Target, a helix-turn-helix domain-containing protein from the Parcubacteria group: MSEENKKELEILWTPQAVAKYLGLNPVTIYRWIAEKRMLDPTKIVRFSNRVRIPRSEVERIAGLTRAKLKGEESIDK

Starting design, a 76-residue minibinder: MSRRERLLRRTERRMRRLERRHRRLFAIAMELEPGAAGPPAEPEPPDGPPRSLFDIIEIYFLKHYNFLLRIKRALQ

Predicted starting complex, target first:
């Protein structure tokens, strides 16, 4: 059995890590996932009571402007 | 206001309260385990035991939030 096969998985980020990286509240990330916006819902990895976001999606969102990210955070209110 | 509308508003209030609790717990976790909040350094299986306070808070939050969201959707 090869451990190399297990290391082929893409790095998956927690919503709190994404929020810290983007300078947003973690609840914003959870709302985006629940409302199926900002992040591609077909790429979100779900486990029971946890969600994980592939690095490629994090980097795509990180390429957006600060004004856009903050605007999408305030829509939830 | 109808009974359905009252139940919907009550459910939404509970969701907002849960979000505030998450913010409070997250702030505590940042004080106690700040190094655990960052991006992962290596691939991790996401289905293992909780690795940090942040995992514990997520499990608690999503369990209750998903339940309330199902109720909210049923009332709409």
């Amino acid at each position: 059995m090869s451990e190399e096969n297990k290391k082929e998985l893409e790095i998956l980020w927690t919503p709190q890590a994404v929020a810290k990286y983007l300078g947003l509240n973690p609840v914003t990330i959870y709302r985006w996932i629940a409302e199926k916006r900002m992040l591609d819902p077909t790429k979100i990895v779900r486990f029971s009571n946890r969600v994980r976001i592939p690095r490629s999606e994090v980097e795509r969102i990180a390429g957006l402007t600060r004004a856009k990210l903050k605007g999408e955070e305030s829509i939830d209110k | 206001m109808s009974r359905r509308e009252r139940l919907l508003r009550r459910t939404e209030r509970r969701m907002r309260r849960l979000e505030r609790r998450h913010r409070r717990l997250f702030a505590i976790a940042m004080e106690l385990e700040p190094g655990a909040a960052g991006p992962p350094a290596e691939p991790e299986p996401p289905d293992g035991p909780p690795r940090s306070l942040f995992d514990i808070i997520e499990i608690y939050f999503l369990k209750h939030y998903n339940f309330l969201l199902r109720i909210k959707r049923a009332l709409q």

The binder meets the site with two helices and the loop between them. Helix 1 lies against target Q16, P26, V27, Y30 and R31. The proline-rich loop passes over target I11, W13 and F47, while helix 2 covers target Y30, A34 and the stretch from N49 to R52.

All structures and outcomes here are computed, not measured. Each design adds a mutation to the parent, the best design so far.

Problem: Will R23E, in helix 1, let the binder engage the target more strongly?

Solution: Yes, stronger binding is predicted. The arginine only grazes target N25, whereas glutamate rests against it and forms a hydrogen bond. A carboxylate is a good acceptor for an asparagine amide, which may explain the gain. R23E is carried forward.

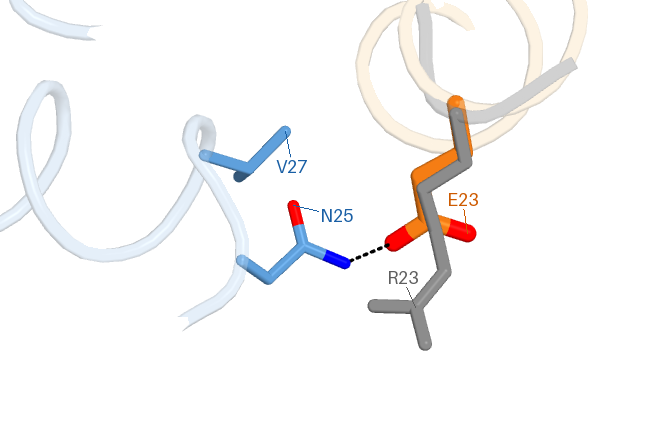
R23E beside target N25 and V27, with the old side chain gray, the new one orange and target residues blue. Throughout, dashed lines are the polar contacts of just the one model drawn; the text counts only contacts that most of the models share.

Problem: True or false: M30E, in helix 1, strengthens binding.

Solution: True, predicted binding improves. Methionine has no steady partner, but glutamate forms a salt bridge with target K20, and binder F26 now also leans on that lysine. The opposite charges appear to extend the interface. The parent becomes R23E/M30E.

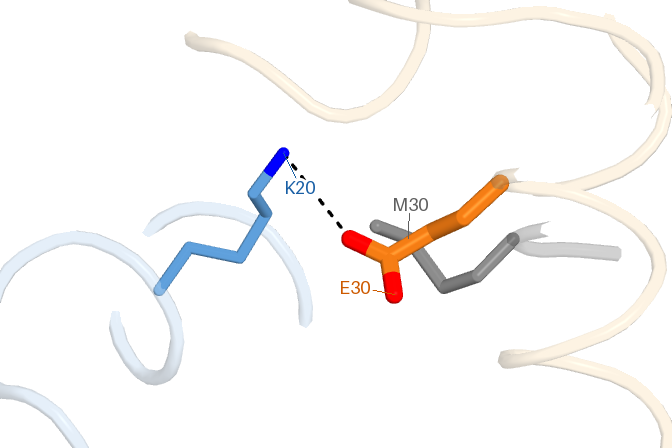
M30E with target K20.

Problem: Suppose E30F were present. Would this be a poorer binder?

Solution: Yes, a poorer one is predicted. Phenylalanine cannot form the salt bridge and merely brushes target K20. Binder F26 also leaves that lysine, and binder H22 loses its hydrogen bond to target Q16. The parent keeps E30.

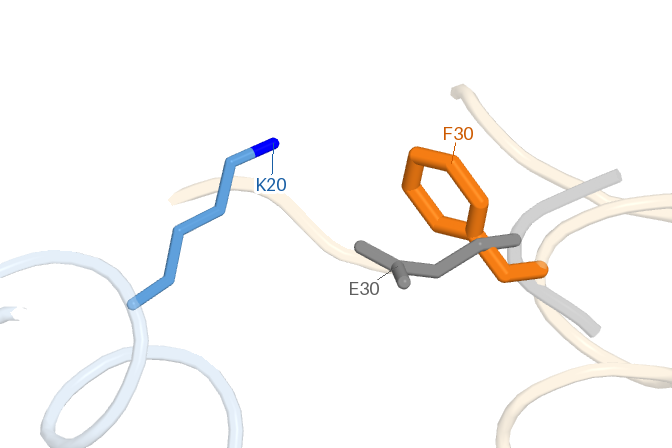
E30F with target K20.

Problem: Does the loop mutation P43G help or harm binding?

Solution: Neither, really, in the prediction. Proline rests on target L9, E10 and I11, and glycine gives up those contacts. Binder P40 gains a contact with target L12, which may compensate. The mutation is not kept.

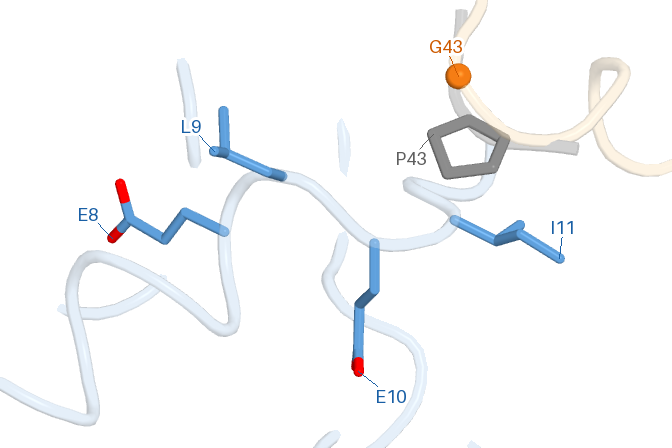
P43G with target E8, L9, E10 and I11.

Problem: If we introduce A41D in the loop, should we expect improvement?

Solution: No, expect no meaningful change. Alanine and aspartate both just skim target I11, so the added charge seems to find no partner. The parent stands.

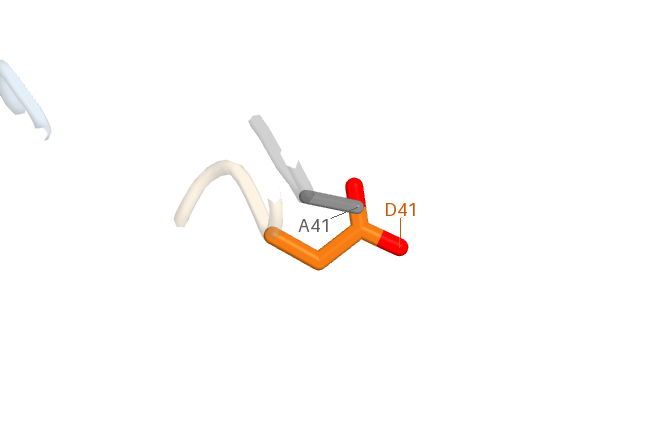
A41D, with no target residue near enough to draw.

Problem: Will E23D let the binder engage the target more strongly?

Solution: No, about as strongly, by prediction. The shorter aspartate keeps the hydrogen bond to target N25 but no longer packs against it, and binder H22 loses contact with target Y30. The acidic group seems to matter more than its reach. The parent keeps E23.

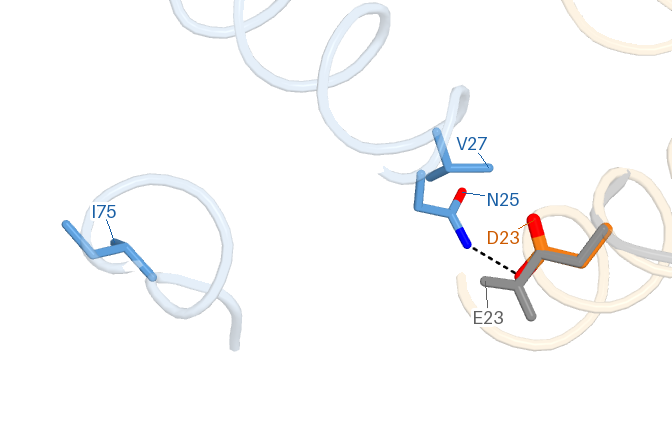
E23D with target N25, V27 and I75.

Problem: True or false: E19W, in helix 1, strengthens binding.

Solution: False; predicted binding gets much weaker. Glutamate touches target V27 and forms a salt bridge with target R31. Tryptophan lies against both, and target D76 too, but cannot pair charges. Binder H22 also loses target Q16, P26 and V27, suggesting that the bulky ring unsettles helix 1.

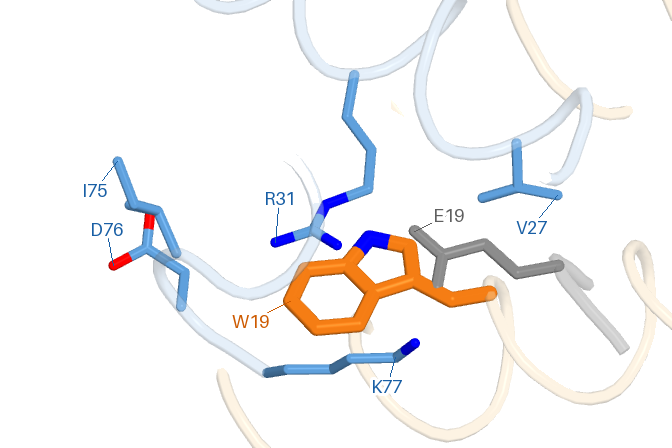
E19W with target V27, R31 and D76.

Problem: Suppose E23L were present. Would this be a poorer binder?

Solution: Yes, a far poorer one is predicted. Leucine touches target N25, P26 and V27 but lacks glutamate's hydrogen bond, while binder H22 parts from target Q16, P26 and V27. Broader nonpolar contact appears to be no substitute for the acid.

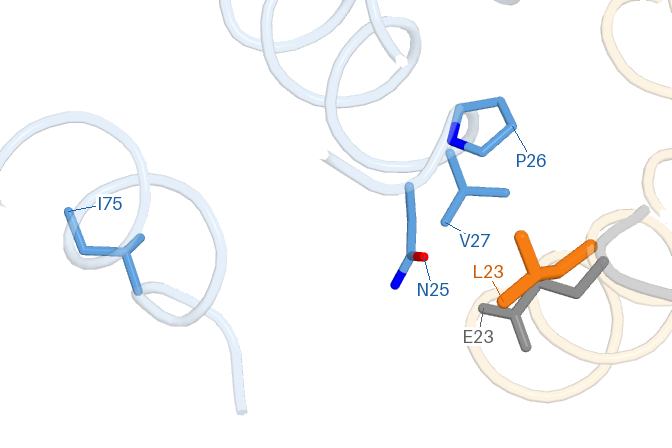
E23L with target N25, P26 and V27.

Problem: Does F54H, in helix 2, help or harm binding?

Solution: Neither, as modelled. The backbone hydrogen bond with target Q16 survives, although the ring's packing there is lost, as is the salt bridge from binder D55 to target R52. Those lost contacts may contribute little. The parent keeps F54.

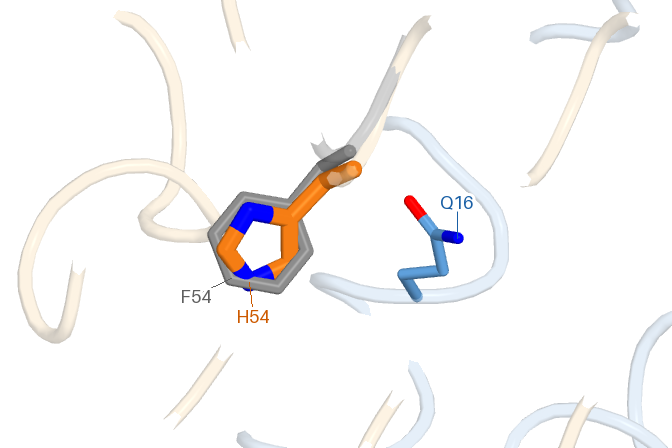
F54H with target Q16.

Problem: If we introduce G48L in the loop, should we expect improvement?

Solution: No, expect a large decline. The backbone hydrogen bond to target R50 persists, so the local contact does not explain it. Elsewhere, binder H22 loses target Q16 and Y30, and binder L62 loses target N49. Glycine may permit a loop shape that leucine strains.

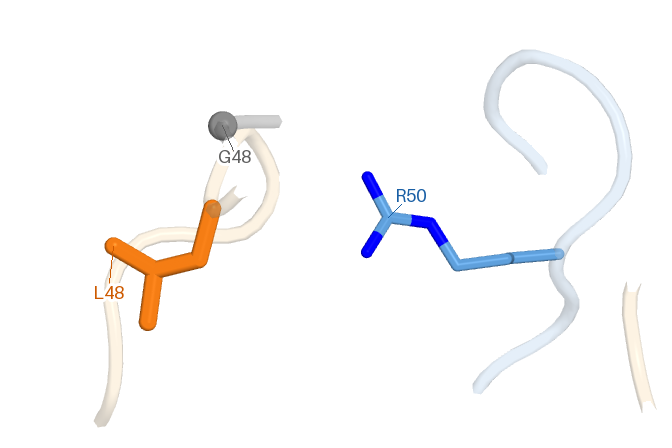
G48L with target R50.

Problem: Will R16P, in helix 1, let the binder engage the target more strongly?

Solution: No, much less strongly, by prediction. Neither residue contacts the target steadily. Proline, however, lacks the backbone NH that a helix needs and probably distorts helix 1, consistent with binder H22 losing target Q16, P26 and V27.

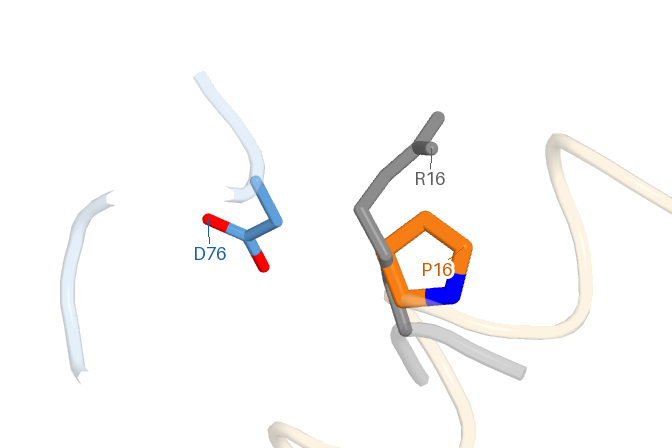
R16P with target D76.

Problem: True or false: E58N, in helix 2, strengthens binding.

Solution: False; predicted binding gets much weaker. Glutamate hydrogen-bonds to target Y30 and the backbone of target V51, lies against target R50, and forms a salt bridge with target R52. The shorter, neutral asparagine retains only packing against target Y30. The binder shifts, and new salt bridges from its E44 to target R50 and R52 do not make up the loss.

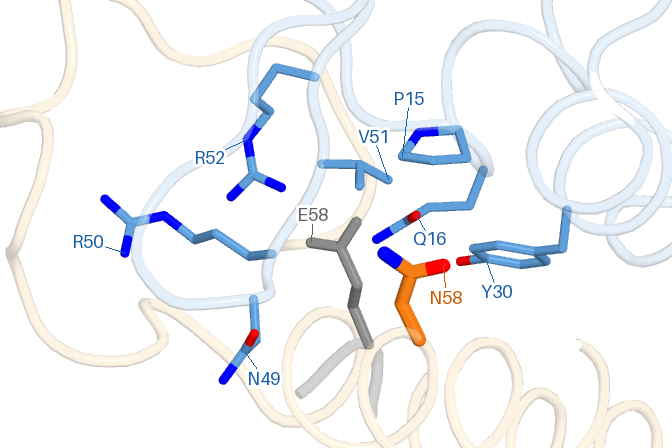
E58N with target Y30, R50, V51 and R52.

Problem: Suppose the loop carried A37F. Would this be a poorer binder?

Solution: Yes, a much poorer one is expected. Both residues only graze target Q16, A17 and K20, and alanine also skims target T14, so direct contacts explain little. Accommodating the ring may displace helix 1, where binder H22 loses target Q16, P26 and V27.

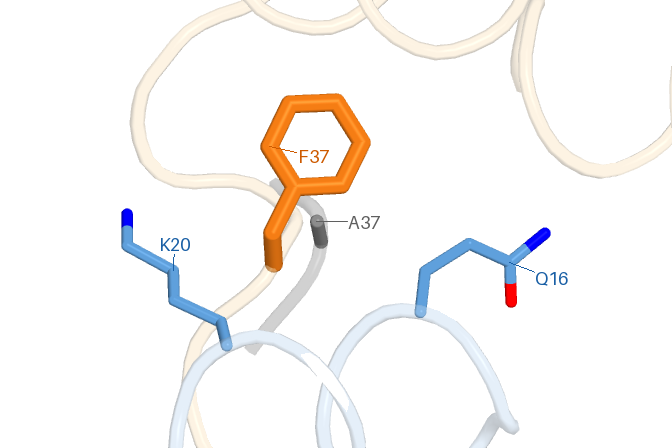
A37F with target Q16 and K20.

Problem: Does E23Q help or harm binding?

Solution: It harms predicted binding. Glutamine is about the size of glutamate and still rests on target N25, but the hydrogen bond disappears. Since aspartate is tolerated while arginine, leucine and glutamine fare worse, the position seems to favor a carboxylate.

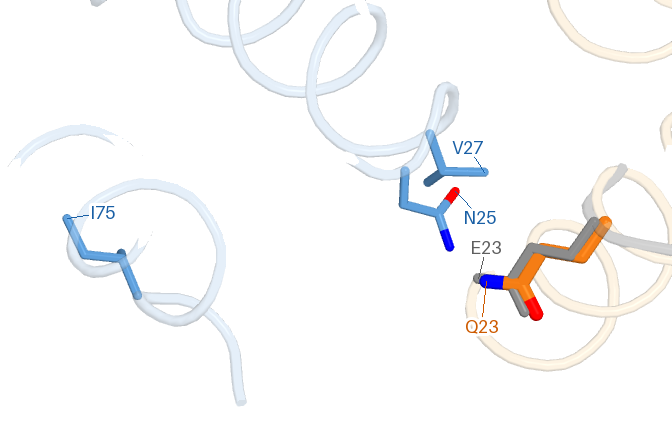
E23Q with target N25, V27 and I75.

Problem: If we introduce E30R, should we expect improvement?

Solution: No, expect a decline. Arginine puts a like charge near target K20 and finds no steady contact, and binder F26 loses that lysine too. As with methionine and phenylalanine, the missing salt bridge is the likely cost.

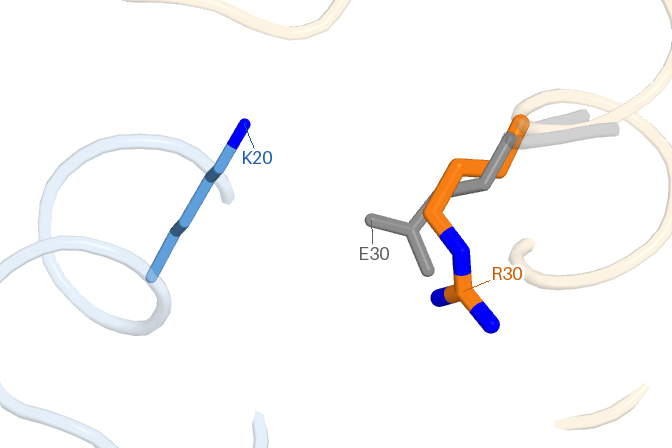
E30R with target K20.

Problem: Will L62Y, in helix 2, let the binder engage the target more strongly?

Solution: No, far weaker binding is predicted. Leucine nestles among target Y30, N49, R50 and V51. Tyrosine gains a hydrogen bond to target R46 but loses target N49 and R50, suggesting that the ring fits this space poorly.

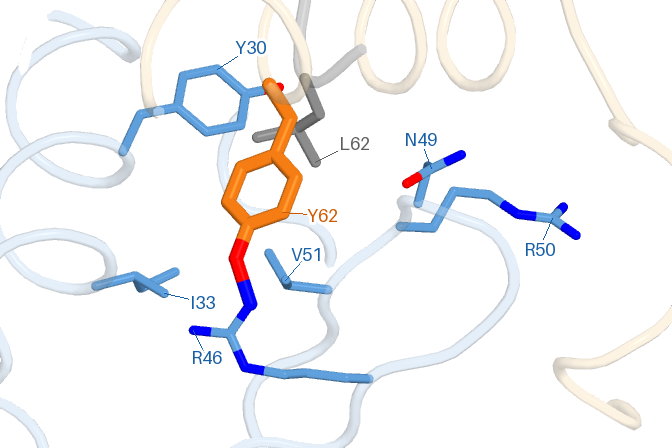
L62Y with target Y30, R46, N49, R50 and V51.

Problem: True or false: I57Q, in helix 2, strengthens binding.

Solution: False; predicted binding gets weaker. Isoleucine makes only glancing contact with target Q16, and glutamine has no steady partner. Binder H22 loses target Q16 and P26, so the nonpolar side chain may help indirectly by keeping the binder's helices in place.

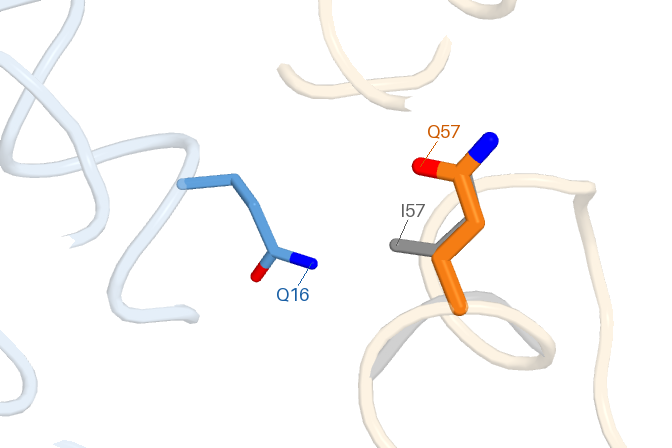
I57Q with target Q16.

Problem: Suppose L62I were present. Would this be a poorer binder?

Solution: Yes, a far poorer one is predicted. Isoleucine touches the same target residues as leucine, and although binder H22 loses target Y30, the contacts hardly explain so large a drop. Taken with the tyrosine result, this suggests that leucine's exact shape matters.

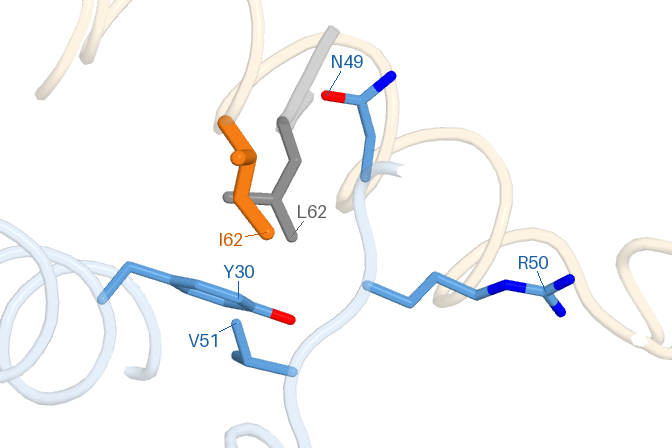
L62I with target Y30, N49, R50 and V51.

Problem: Does E58D help or harm binding?

Solution: It greatly harms predicted binding. Aspartate keeps the hydrogen bond to target Y30 and the salt bridge to target R52, and gains contact with target P15. It loses target R50 and the hydrogen bond to the backbone of target V51, just as asparagine does. Charge alone seems insufficient without glutamate's length.

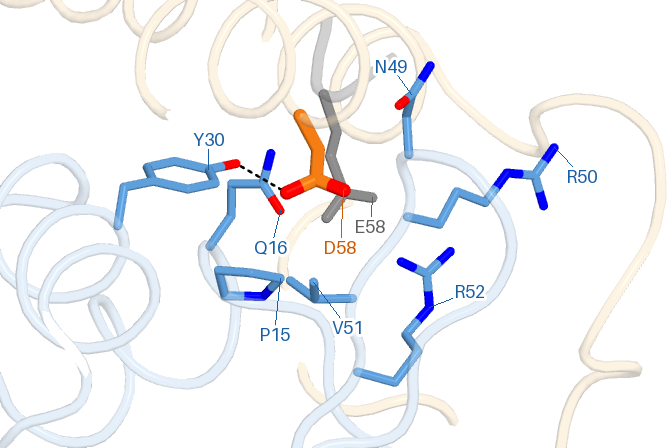
E58D with target P15, Y30, R50, V51 and R52.

The best design overall is R23E/M30E. It is predicted to bind far better than the starting design, and its interface is modelled with confidence.

Final design: MSRRERLLRRTERRMRRLERRHERLFAIAEELEPGAAGPPAEPEPPDGPPRSLFDIIEIYFLKHYNFLLRIKRALQ

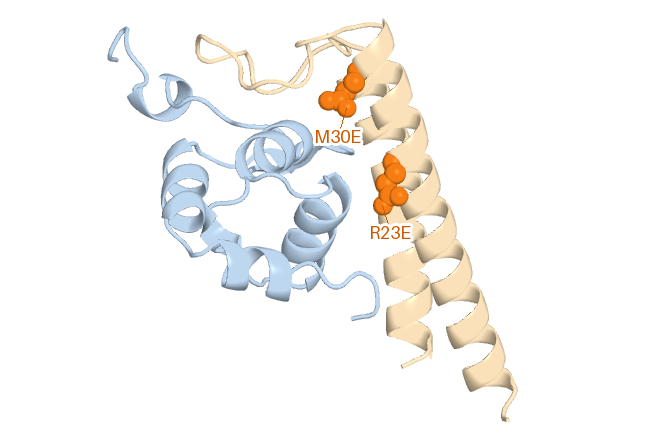
The final complex, with the target pale blue, the binder pale orange and the R23E/M30E side chains as orange spheres.

For this target, the predictions favor acidic side chains along helix 1: binder E19 opposite target R31, glutamate or aspartate at binder position 23 for target N25, and binder E30 opposite target K20. Among them, the rings of binder H22 and F26 cover the surface around target Q16 and P26. Many poorer designs disturb binder H22, though no mutation tests it directly.

In helix 2, the predictions favor glutamate at position 58, long enough to reach the backbone of target V51 while pairing with target R52, and leucine at position 62 against target Y30 and V51. Even close relatives fare much worse at these positions. By contrast, A41D, P43G and F54H are each tolerated.

The predictions argue against proline at binder position 16, bulky replacements for binder A37 or G48, glutamine in place of binder I57, and trading the interface acids for nonpolar side chains, even when these touch more of the target.